Interviewer: What is the target, and where does the binder sit?

Designer: It is a nucleotidyltransferase family protein from Helicobacter. The site is a helical surface where hydrophobic side chains lie among lysines and other polar residues. All structures and binding outcomes here are computed, with no measured affinities behind them.

Interviewer: The target sequence is: MRSELYLAYQKTTKGREMTTEQNNILSYLAVLKPELEKVGVTKLGLFGSYAKGNTHHNSDIDIVYEIDFDRFKNTIGGGFKYLVFFDKLQQQIQQQFNTDVDLCDASSMPLDKKETLLQGAIYV

The starting antibody Fv, numbered sequentially along each chain, is: VH: EVQLVQSGAEVKKPGSSVKVSCKASGGLFRLLSISWVRQAPGQGLEWMGGIDLINDTTNYAQKFQGRVTITADESTSTAYMELSSLRSEDTAVYYCARQFTLSDGFEIWGQGTLVTVSS VL: NFMLTQPHSVSESPGKTVTISCTRSSGSIGSNYVYWYQQRPGSAPTTVIYRDTTQPSGVPDRFSGSIDSSSNSASLTISGLKTEDEADYYCQSYDDSLESVVFGGGTKLTVL

Folding the sequences together gives this model.
């Protein structure tokens, strides 16, 4: 646990000190990442206002992921099961931080959109 | 790492019931499945049933249908197995184990709970 | 419904290779994945082969799984046998018609 927190901090800092809130979120994602990799998630990160450190009241936690859908289908299932899985994952993270969470599947996102929408993203 | 921690050993009389708990530490509890497997002294592994937390469904082995009830409390990340009308033949170690789906194999096992049924 | 049959016991010397069979009585062994579990005395089972051939993290490379359609069986092979490998081994698959998990009877491996 402690070494994963340290690694997440090292890998995601862009030359400025992260807030305690950012560290808590990234540490939790780092705990989830190995579990999510088992079902095909290839990337997991924080973006938006929480990643930039300029949150205000009612800011949502914006989380981005990429997934190998064939692997997900082979472990959990496709179609409706995909939607339920990520809806429940969103609920789990929301309960962890008592804050609204948006999950963004960037697997098919064009590169130019990744560069604008996910600017400043911190991946674990 | 994810661990499954089970409740402690129990001594029961014939005709009573036992309820064993299985608490998951961390991980994706609400997104996966939990099964219960028992092992009588000197015997092999015997699947009793399981719960799919994505679809909120339960499957029971035919042998235990009507005597076993498997439930979960998602707020505490805990699964339960209750076995009723206990007999001496129910003396066994009871394991919980995690699956991705109910048709998959077991990834992580609890430490086991000894239930002794004696008069 | 089907049964999975394993030899009751096998033995082999340290450094050698042992193979434990798991034969499905009806229907194809390939209809569902086969899993293998190791159980040392007094301990909970641990998974050594997942989905026919996959080694979970932490399982030594000397453990391997295979499927033989012609004999309708799965096999667990342990090479470079060590005394710490002495344990009971169970195969497991799934019966779609009963919606139930099926275990083999278990094999006691003795390392002499």
């Amino acid at each position: 646990m402690r070494s994963e927190l340290y690694l997440a901090y090292q890998k995601t800092t862009k030359g400025r000190e992260m807030t305690t809130e950012q560290n808590n979120i990234l540490s939790y994602l780092a705990v989830l990442k190995p579990e999510l990799e088992k079902v095909g998630v290839t990337k997991l990160g924080l973006f938006g206002s929480y990643a930039k450190g300029n949150t205000h009241h009612n800011s949502d936690i914006d989380i981005v992921y990429e997934i190998d859908f064939d692997r997900f289908k082979n472990t959990i299932g496709g179609g409706f099961k995909y939607l339920v899985f990520f809806d429940k994952l969103q609920q789990q993270i929301q309960q962890q931080f008592n804050t609204d969470v948006d999950l963004c599947d960037a697997s098919s996102m064009p590169l130019d959109k990744k560069e604008t929408l996910l600017q400043g993203a911190i991946y674990v | 790492e994810v661990q499954l921690v089970q409740s402690g050993a129990e001594v029961k009389k014939p005709g009573s019931s036992v309820k064993v708990s299985c608490k998951a530490s961390g991980g994706l509890f609400r997104l996966l499945s939990i099964s219960w497997v028992r092992q009588a002294p000197g015997q092999g592994l015997e699947w009793m049933g399981g719960i799919d937390l994505i679809n909120d469904t339960t499957n029971y082995a035919q042998k235990f249908q009507g005597r076993v009830t498997i439930t979960a409390d998602e707020s505490t990340s805990t699964a339960y197995m209750e076995l009723s009308s206990l007999r001496s033949e129910d003396t066994a170690v009871y394991y919980c184990a995690r699956q991705f789906t109910l048709s998959d194999g077991f990834e992580i096992w609890g430490q086991g709970t000894l239930v002794t049924v004696s008069s | 419904n089907f049964m999975l049959t394993q030899p009751h016991s096998v033995s082999e010397s340290p450094g050698k290779t042992v193979t434990i069979s798991c034969t499905r009585s009806s229907g194809s062994i390939g209809s569902n994945y086969v899993y293998w579990y190791q159980q040392r005395p007094g301990s909970a089972p641990t998974t050594v082969i997942y989905r026919d051939t996959t080694q979970p993290s932490g399982v030594p490379d000397r453990f391997s799984g295979s499927i033989d359609s012609s004999s309708n069986s799965a096999s667990l092979t342990i090479s470079g046998l060590k005394t710490e490998d002495e344990a009971d081994y169970y195969c497991q698959s799934y019966d779609d018609s009963l919606e139930s998990v099926v275990f083999g009877g278990g094999t006691k491996l003795t390392v002499l």

The first candidate has I to L at heavy position 54. How does it fare?

Designer: Predicted binding is greatly improved. In CDR-H2, heavy I54 rests against target V84, while leucine reaches both V84 and F85. Moving the branch farther from the backbone seems to suit this hydrophobic patch. This becomes the best design so far.

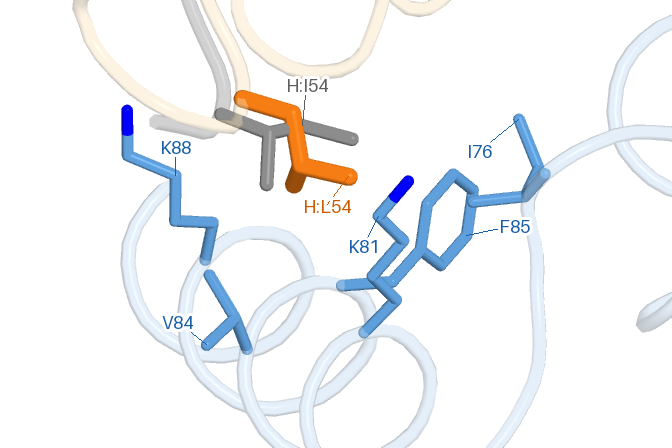
I to L at heavy position 54, with the old side chain gray, the new one orange and target residues, including V84 and F85, blue. Throughout, dashed lines are the polar contacts of just the one model drawn; the description keeps to bonds found in a majority of the models.

Interviewer: What about G to W at heavy position 27, with L to R at 28?

Designer: That is a large predicted loss. In CDR-H1, the G27 backbone hydrogen-bonds to target Q92, and heavy L28 lies against target E35 and L36. The candidate cannot be placed reliably, so added bulk and added charge both remain possible causes.

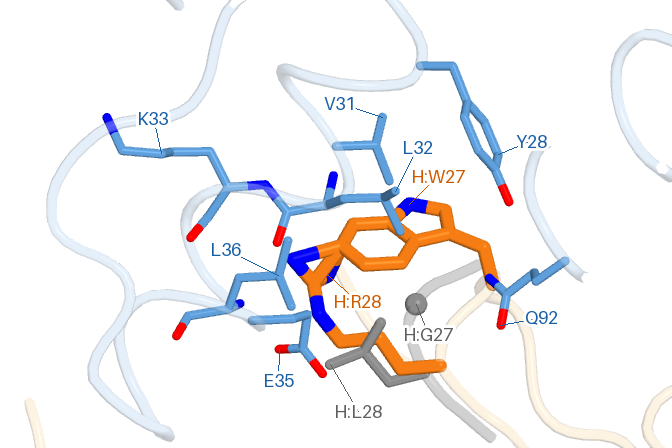
G to W at heavy position 27 and L to R at 28, overlaid on the earlier pose near target E35, L36 and Q92.

Interviewer: And N to M at heavy position 55?

Designer: It is far less likely to bind, by the model. Heavy N55 only grazes target K81, and with methionine the complex has no dependable arrangement. So faint a contact does not explain the drop.

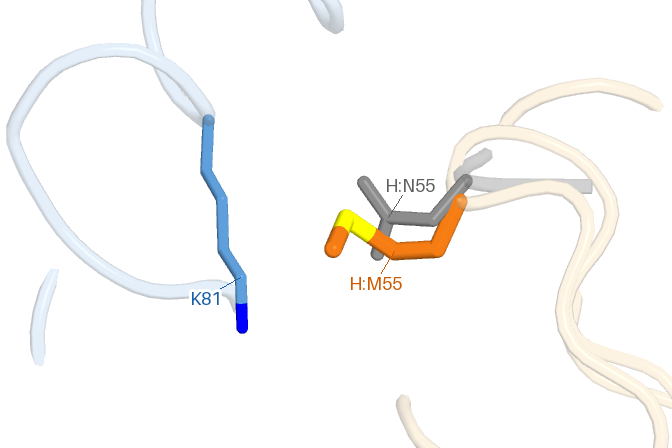
N to M at heavy position 55, overlaid on the earlier pose beside target K81.

Interviewer: Suppose L to W at heavy position 54 comes with E to D at 107.

Designer: Predicted binding is sharply reduced. Heavy L54 meets target V84 and F85, while E107 in CDR-H3 forms a salt bridge with target K38. The new contacts are uncertain. Tryptophan may be too large, aspartate too short, or both.

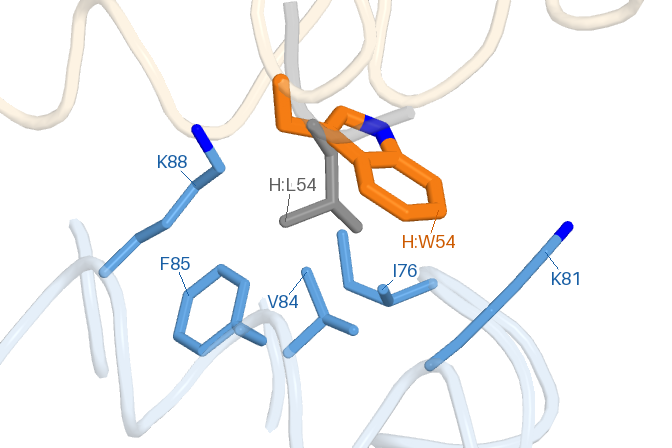
L to W at heavy position 54, near target V84 and F85.

Interviewer: How about L to Y at heavy position 32, with L to I at 54?

Designer: The pair is far inferior by the score and has no trustworthy pose. Heavy L32 just brushes target I76 beforehand. Returning to isoleucine probably sacrifices contact with target F85, but the tyrosine's share cannot be separated.

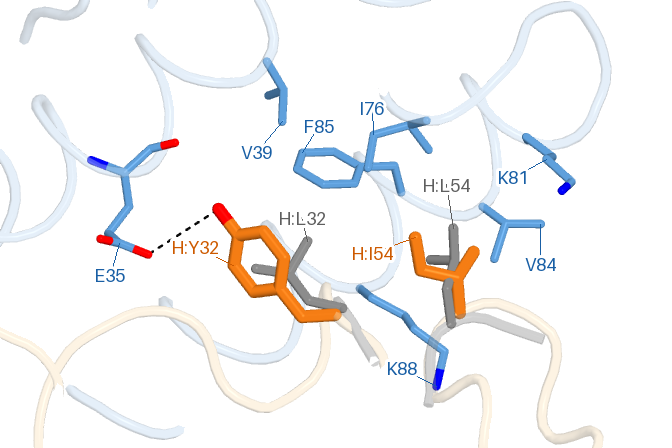
L to Y at heavy position 32 and L to I at 54, near target I76, V84 and F85.

Interviewer: What follows from L to I at heavy position 28 and L to D at 31?

Designer: A large predicted loss. Heavy I28 keeps target E35 but trades L36 for L32. Heavy L31 nestles against target F85, K88 and L89, whereas aspartate holds no steady contact. Hydrogen bonds from heavy G27 and R30 to target Q92 and Q95 also disappear. A carboxylate probably suits this largely greasy spot poorly.

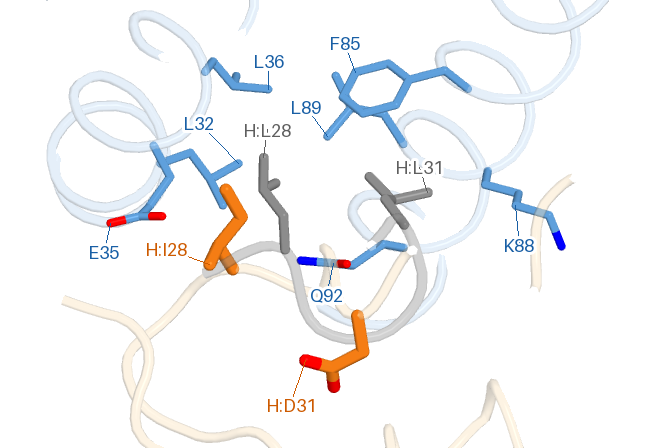
L to I at heavy position 28 and L to D at 31, near target L32, E35, L36, F85 and L89.

Interviewer: Take G to M at heavy position 27, plus L to M at 54.

Designer: By the model, binding is much less likely. The originals contact target Q92, V84 and F85, but where the methionines settle is unclear. Losing glycine may constrain the loop, or a flexible side chain may replace leucine poorly.

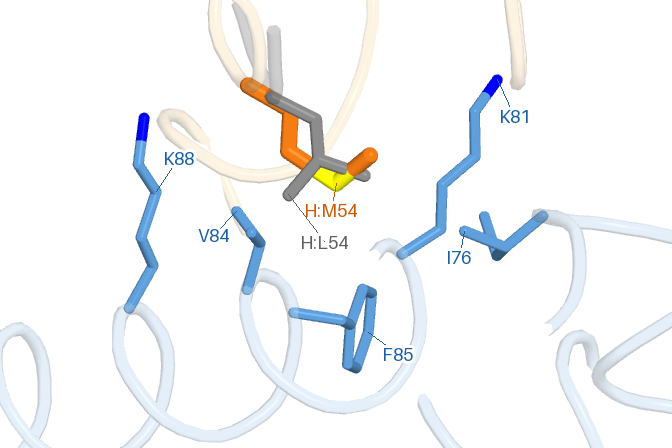
L to M at heavy position 54, near target V84 and F85.

Interviewer: And L to V at heavy position 31, with L to D at 53?

Designer: Predicted binding is reduced. Valine still meets target F85, K88 and L89, and heavy D53 retains the backbone hydrogen bond to target K88. Heavy F29 and R30 gain hydrogen bonds to target Q92 and Q91, while heavy T101 loses target I76. These mixed changes give no clear cause.

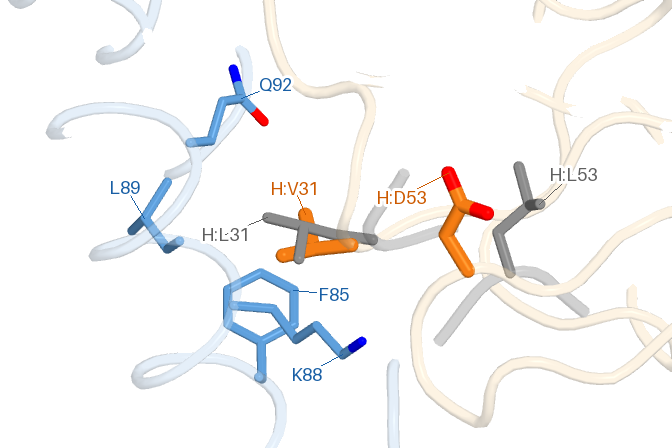
L to V at heavy position 31 and L to D at 53, near target F85, K88 and L89.

Interviewer: What about R to G at heavy position 30, with Q to L at 99?

Designer: That is a predicted gain, and both substitutions join the best design so far. Heavy R30 leans on target Q92 and hydrogen-bonds to Q95; glycine instead bonds to target K88 through its backbone. Heavy position 99 has no steady target contact before or after. Glycine may let the loop settle better, but neither substitution is isolated.

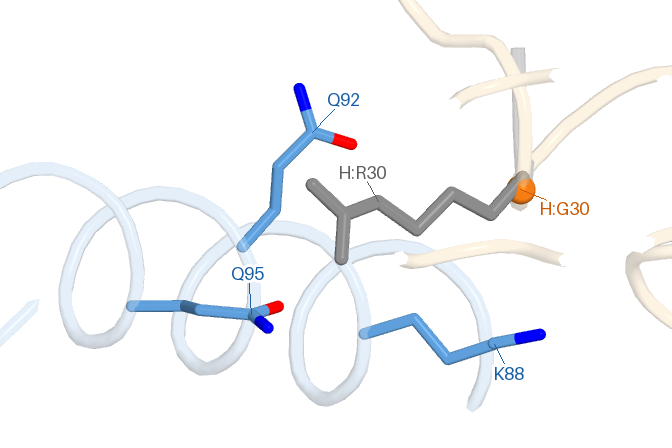
R to G at heavy position 30, near target K88, Q92 and Q95.

Interviewer: From there, how do L to I at heavy position 54 and N to D at 55 fare?

Designer: They are inferior by the score. Aspartate turns a glancing contact with target K81 into a salt bridge, but isoleucine keeps only target V84 and loses F85. The charge pair apparently does not make up for the lost packing.

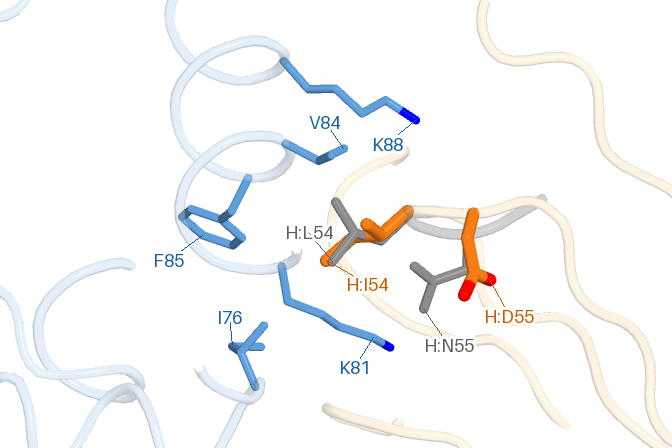
L to I at heavy position 54 and N to D at 55, near target K81, V84 and F85.

Interviewer: What does L to D at heavy position 31 do alone?

Designer: It greatly reduces predicted binding. Leucine's fit against target F85, K88 and L89 gives way to an uncertain placement. Even with a lysine nearby, stripping water from aspartate to bury it here is probably too costly.

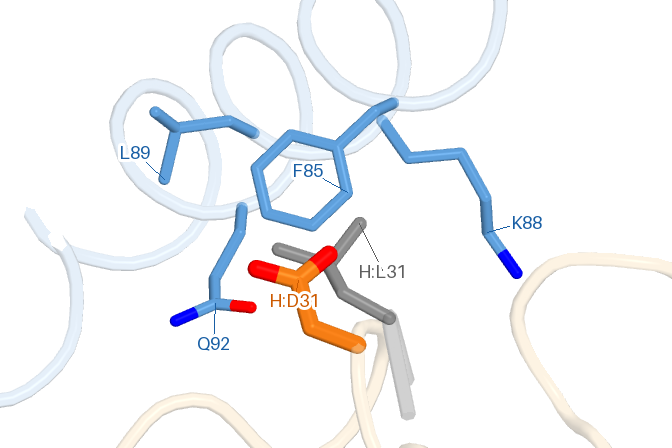
L to D at heavy position 31, overlaid on the earlier pose near target F85, K88 and L89.

Interviewer: And E to D at heavy position 107 alone?

Designer: It is less likely to bind, by the model. Both acids form the salt bridge with target K38, so the contacts do not explain the difference. Glutamate's extra methylene may allow better geometry.

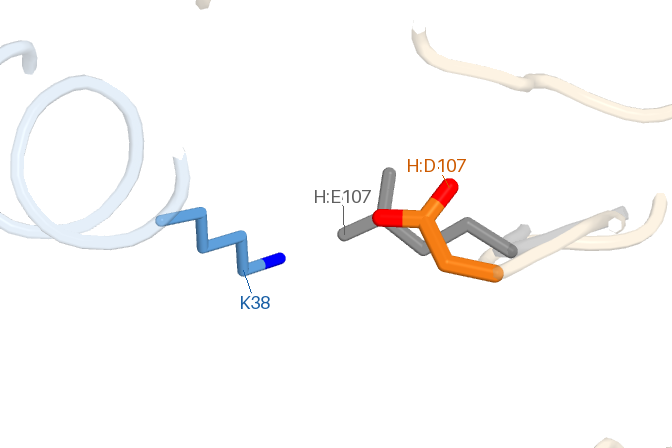
E to D at heavy position 107, beside target K38.

Interviewer: How about L to W at heavy position 54 by itself?

Designer: The predicted loss is large. Leucine fits against target V84 and F85, while tryptophan yields no reliable pose. Its rigid double ring is plausibly too big for the space.

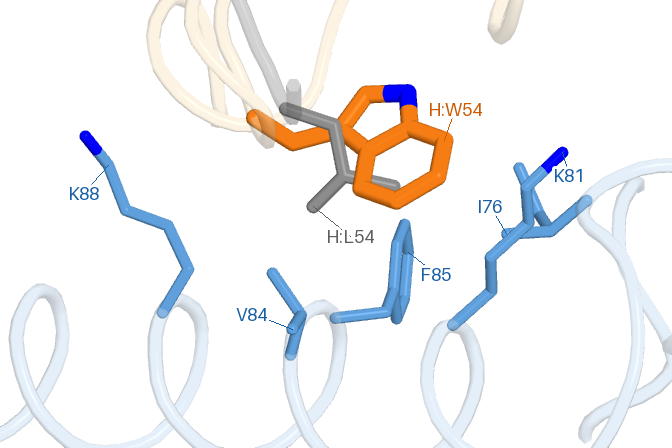
L to W at heavy position 54, among target K81, V84, F85 and K88.

Interviewer: Consider G to E at heavy position 30, with L to Y at 31.

Designer: That candidate is far inferior by the score. Heavy G30 bonds to target K88, and heavy L31 covers the patch around target F85, but their replacements cannot be positioned with confidence. A less flexible backbone or a crowding ring could be responsible.

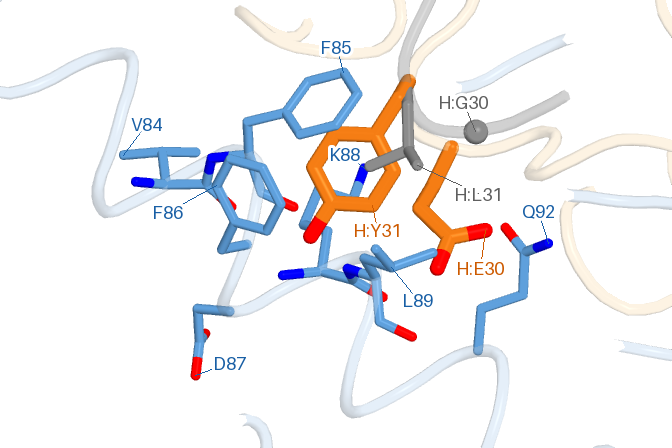
G to E at heavy position 30 and L to Y at 31, overlaid on the earlier pose near target F85, K88 and L89.

Interviewer: What of G to R at heavy position 27 and G to K at 30?

Designer: Predicted binding is much reduced. The glycines make backbone hydrogen bonds to target Q92 and K88, and no convincing arrangement emerges without them. Long, positive side chains might crowd the loop or repel target K88.

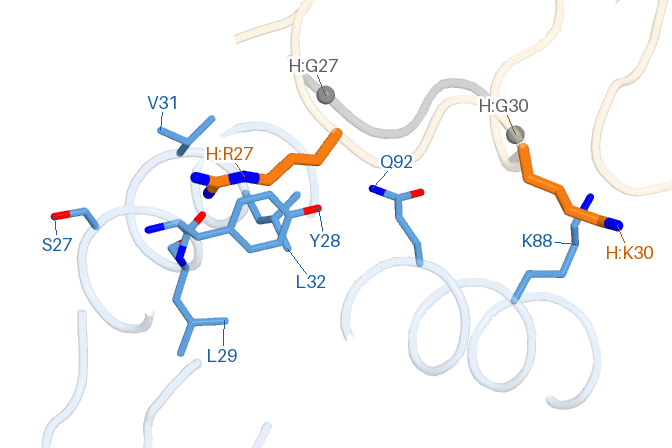
G to R at heavy position 27 and G to K at 30, overlaid on the earlier pose near target L32, K88 and Q92.

Interviewer: And L to S at heavy position 28, with L to I at 54?

Designer: The model makes it far less likely to bind and leaves its contacts unresolved. Small, polar serine probably cannot cover target E35 and L36 as leucine does, and isoleucine misses target F85 in earlier designs. Both may contribute.

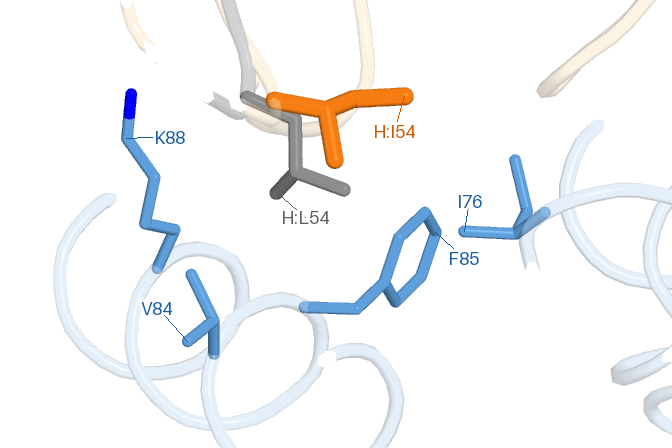
L to I at heavy position 54, overlaid on the earlier pose near target V84 and F85.

Interviewer: What happens with S to A at heavy position 33 and N to M at 55?

Designer: Predicted binding is improved, and both are kept. Neither serine nor alanine steadily touches the target. Where asparagine skims target K81, methionine lies against F80 and K81, plausibly extending the hydrophobic contact. Yet the same methionine brings a large predicted loss earlier, so its effect seems to depend on heavy A33, G30 or L99. The contacts do not say which.

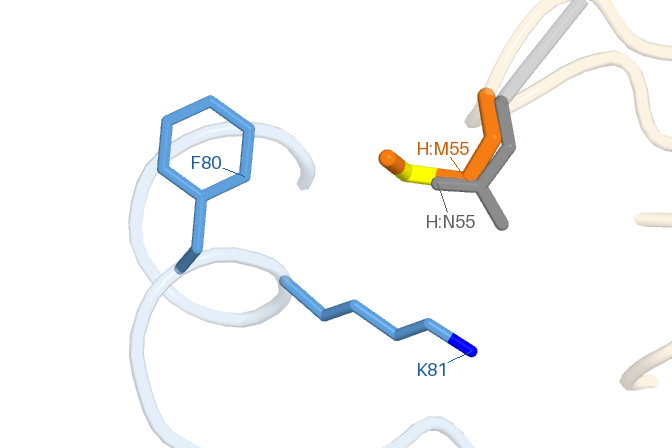
N to M at heavy position 55, beside target F80 and K81.

Interviewer: Which design is best overall?

Designer: That one, which is far superior to the start by the score and has a confidently predicted interface. Its heavy chain carries R to G at position 30, S to A at 33, I to L at 54, N to M at 55 and Q to L at 99. The light chain is unchanged.

Its sequence is: VH: EVQLVQSGAEVKKPGSSVKVSCKASGGLFGLLAISWVRQAPGQGLEWMGGIDLLMDTTNYAQKFQGRVTITADESTSTAYMELSSLRSEDTAVYYCARLFTLSDGFEIWGQGTLVTVSS VL: NFMLTQPHSVSESPGKTVTISCTRSSGSIGSNYVYWYQQRPGSAPTTVIYRDTTQPSGVPDRFSGSIDSSSNSASLTISGLKTEDEADYYCQSYDDSLESVVFGGGTKLTVL

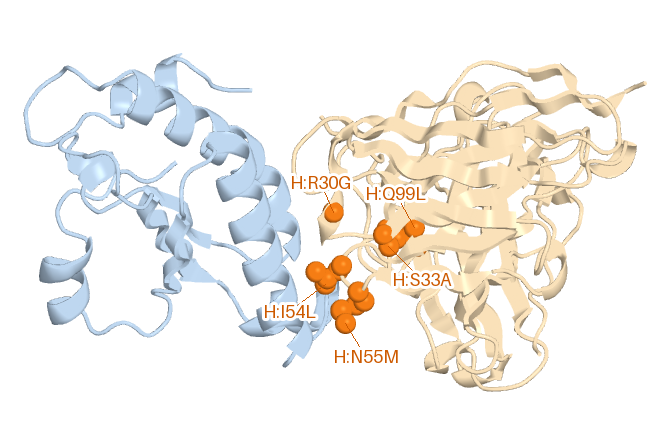
The whole final complex, with the target pale blue, the binder pale orange and side chains that differ from the start as orange spheres.

Interviewer: So what does this target want from a binder?

Designer: The predictions favor medium-sized hydrophobic side chains against its helices. The clearest cases are leucine at heavy position 54, on target V84 and F85, and at heavy position 31, on target F85, K88 and L89. Heavy L28 covers target E35 and L36, though its role is never isolated. Methionine at heavy position 55 adds target F80, but is favored only in the final combination.

Polar contacts surround that packing. The backbone of heavy G27 bonds to target Q92, and those of heavy G30 and L53 to target K88. At heavy position 107, glutamate is preferred over aspartate opposite target K38.

Other modelled contacts are never varied. Heavy F100 and T101 sit on target I76, heavy R98 and E74 form salt bridges with target E35 and K88 respectively, and light R51 bonds to the backbone of target N74.

The predictions argue against aspartate at heavy position 31 and against isoleucine or tryptophan at 54. Less certainly, because those substitutions come in pairs, they also favor keeping large side chains away from heavy positions 27 and 30.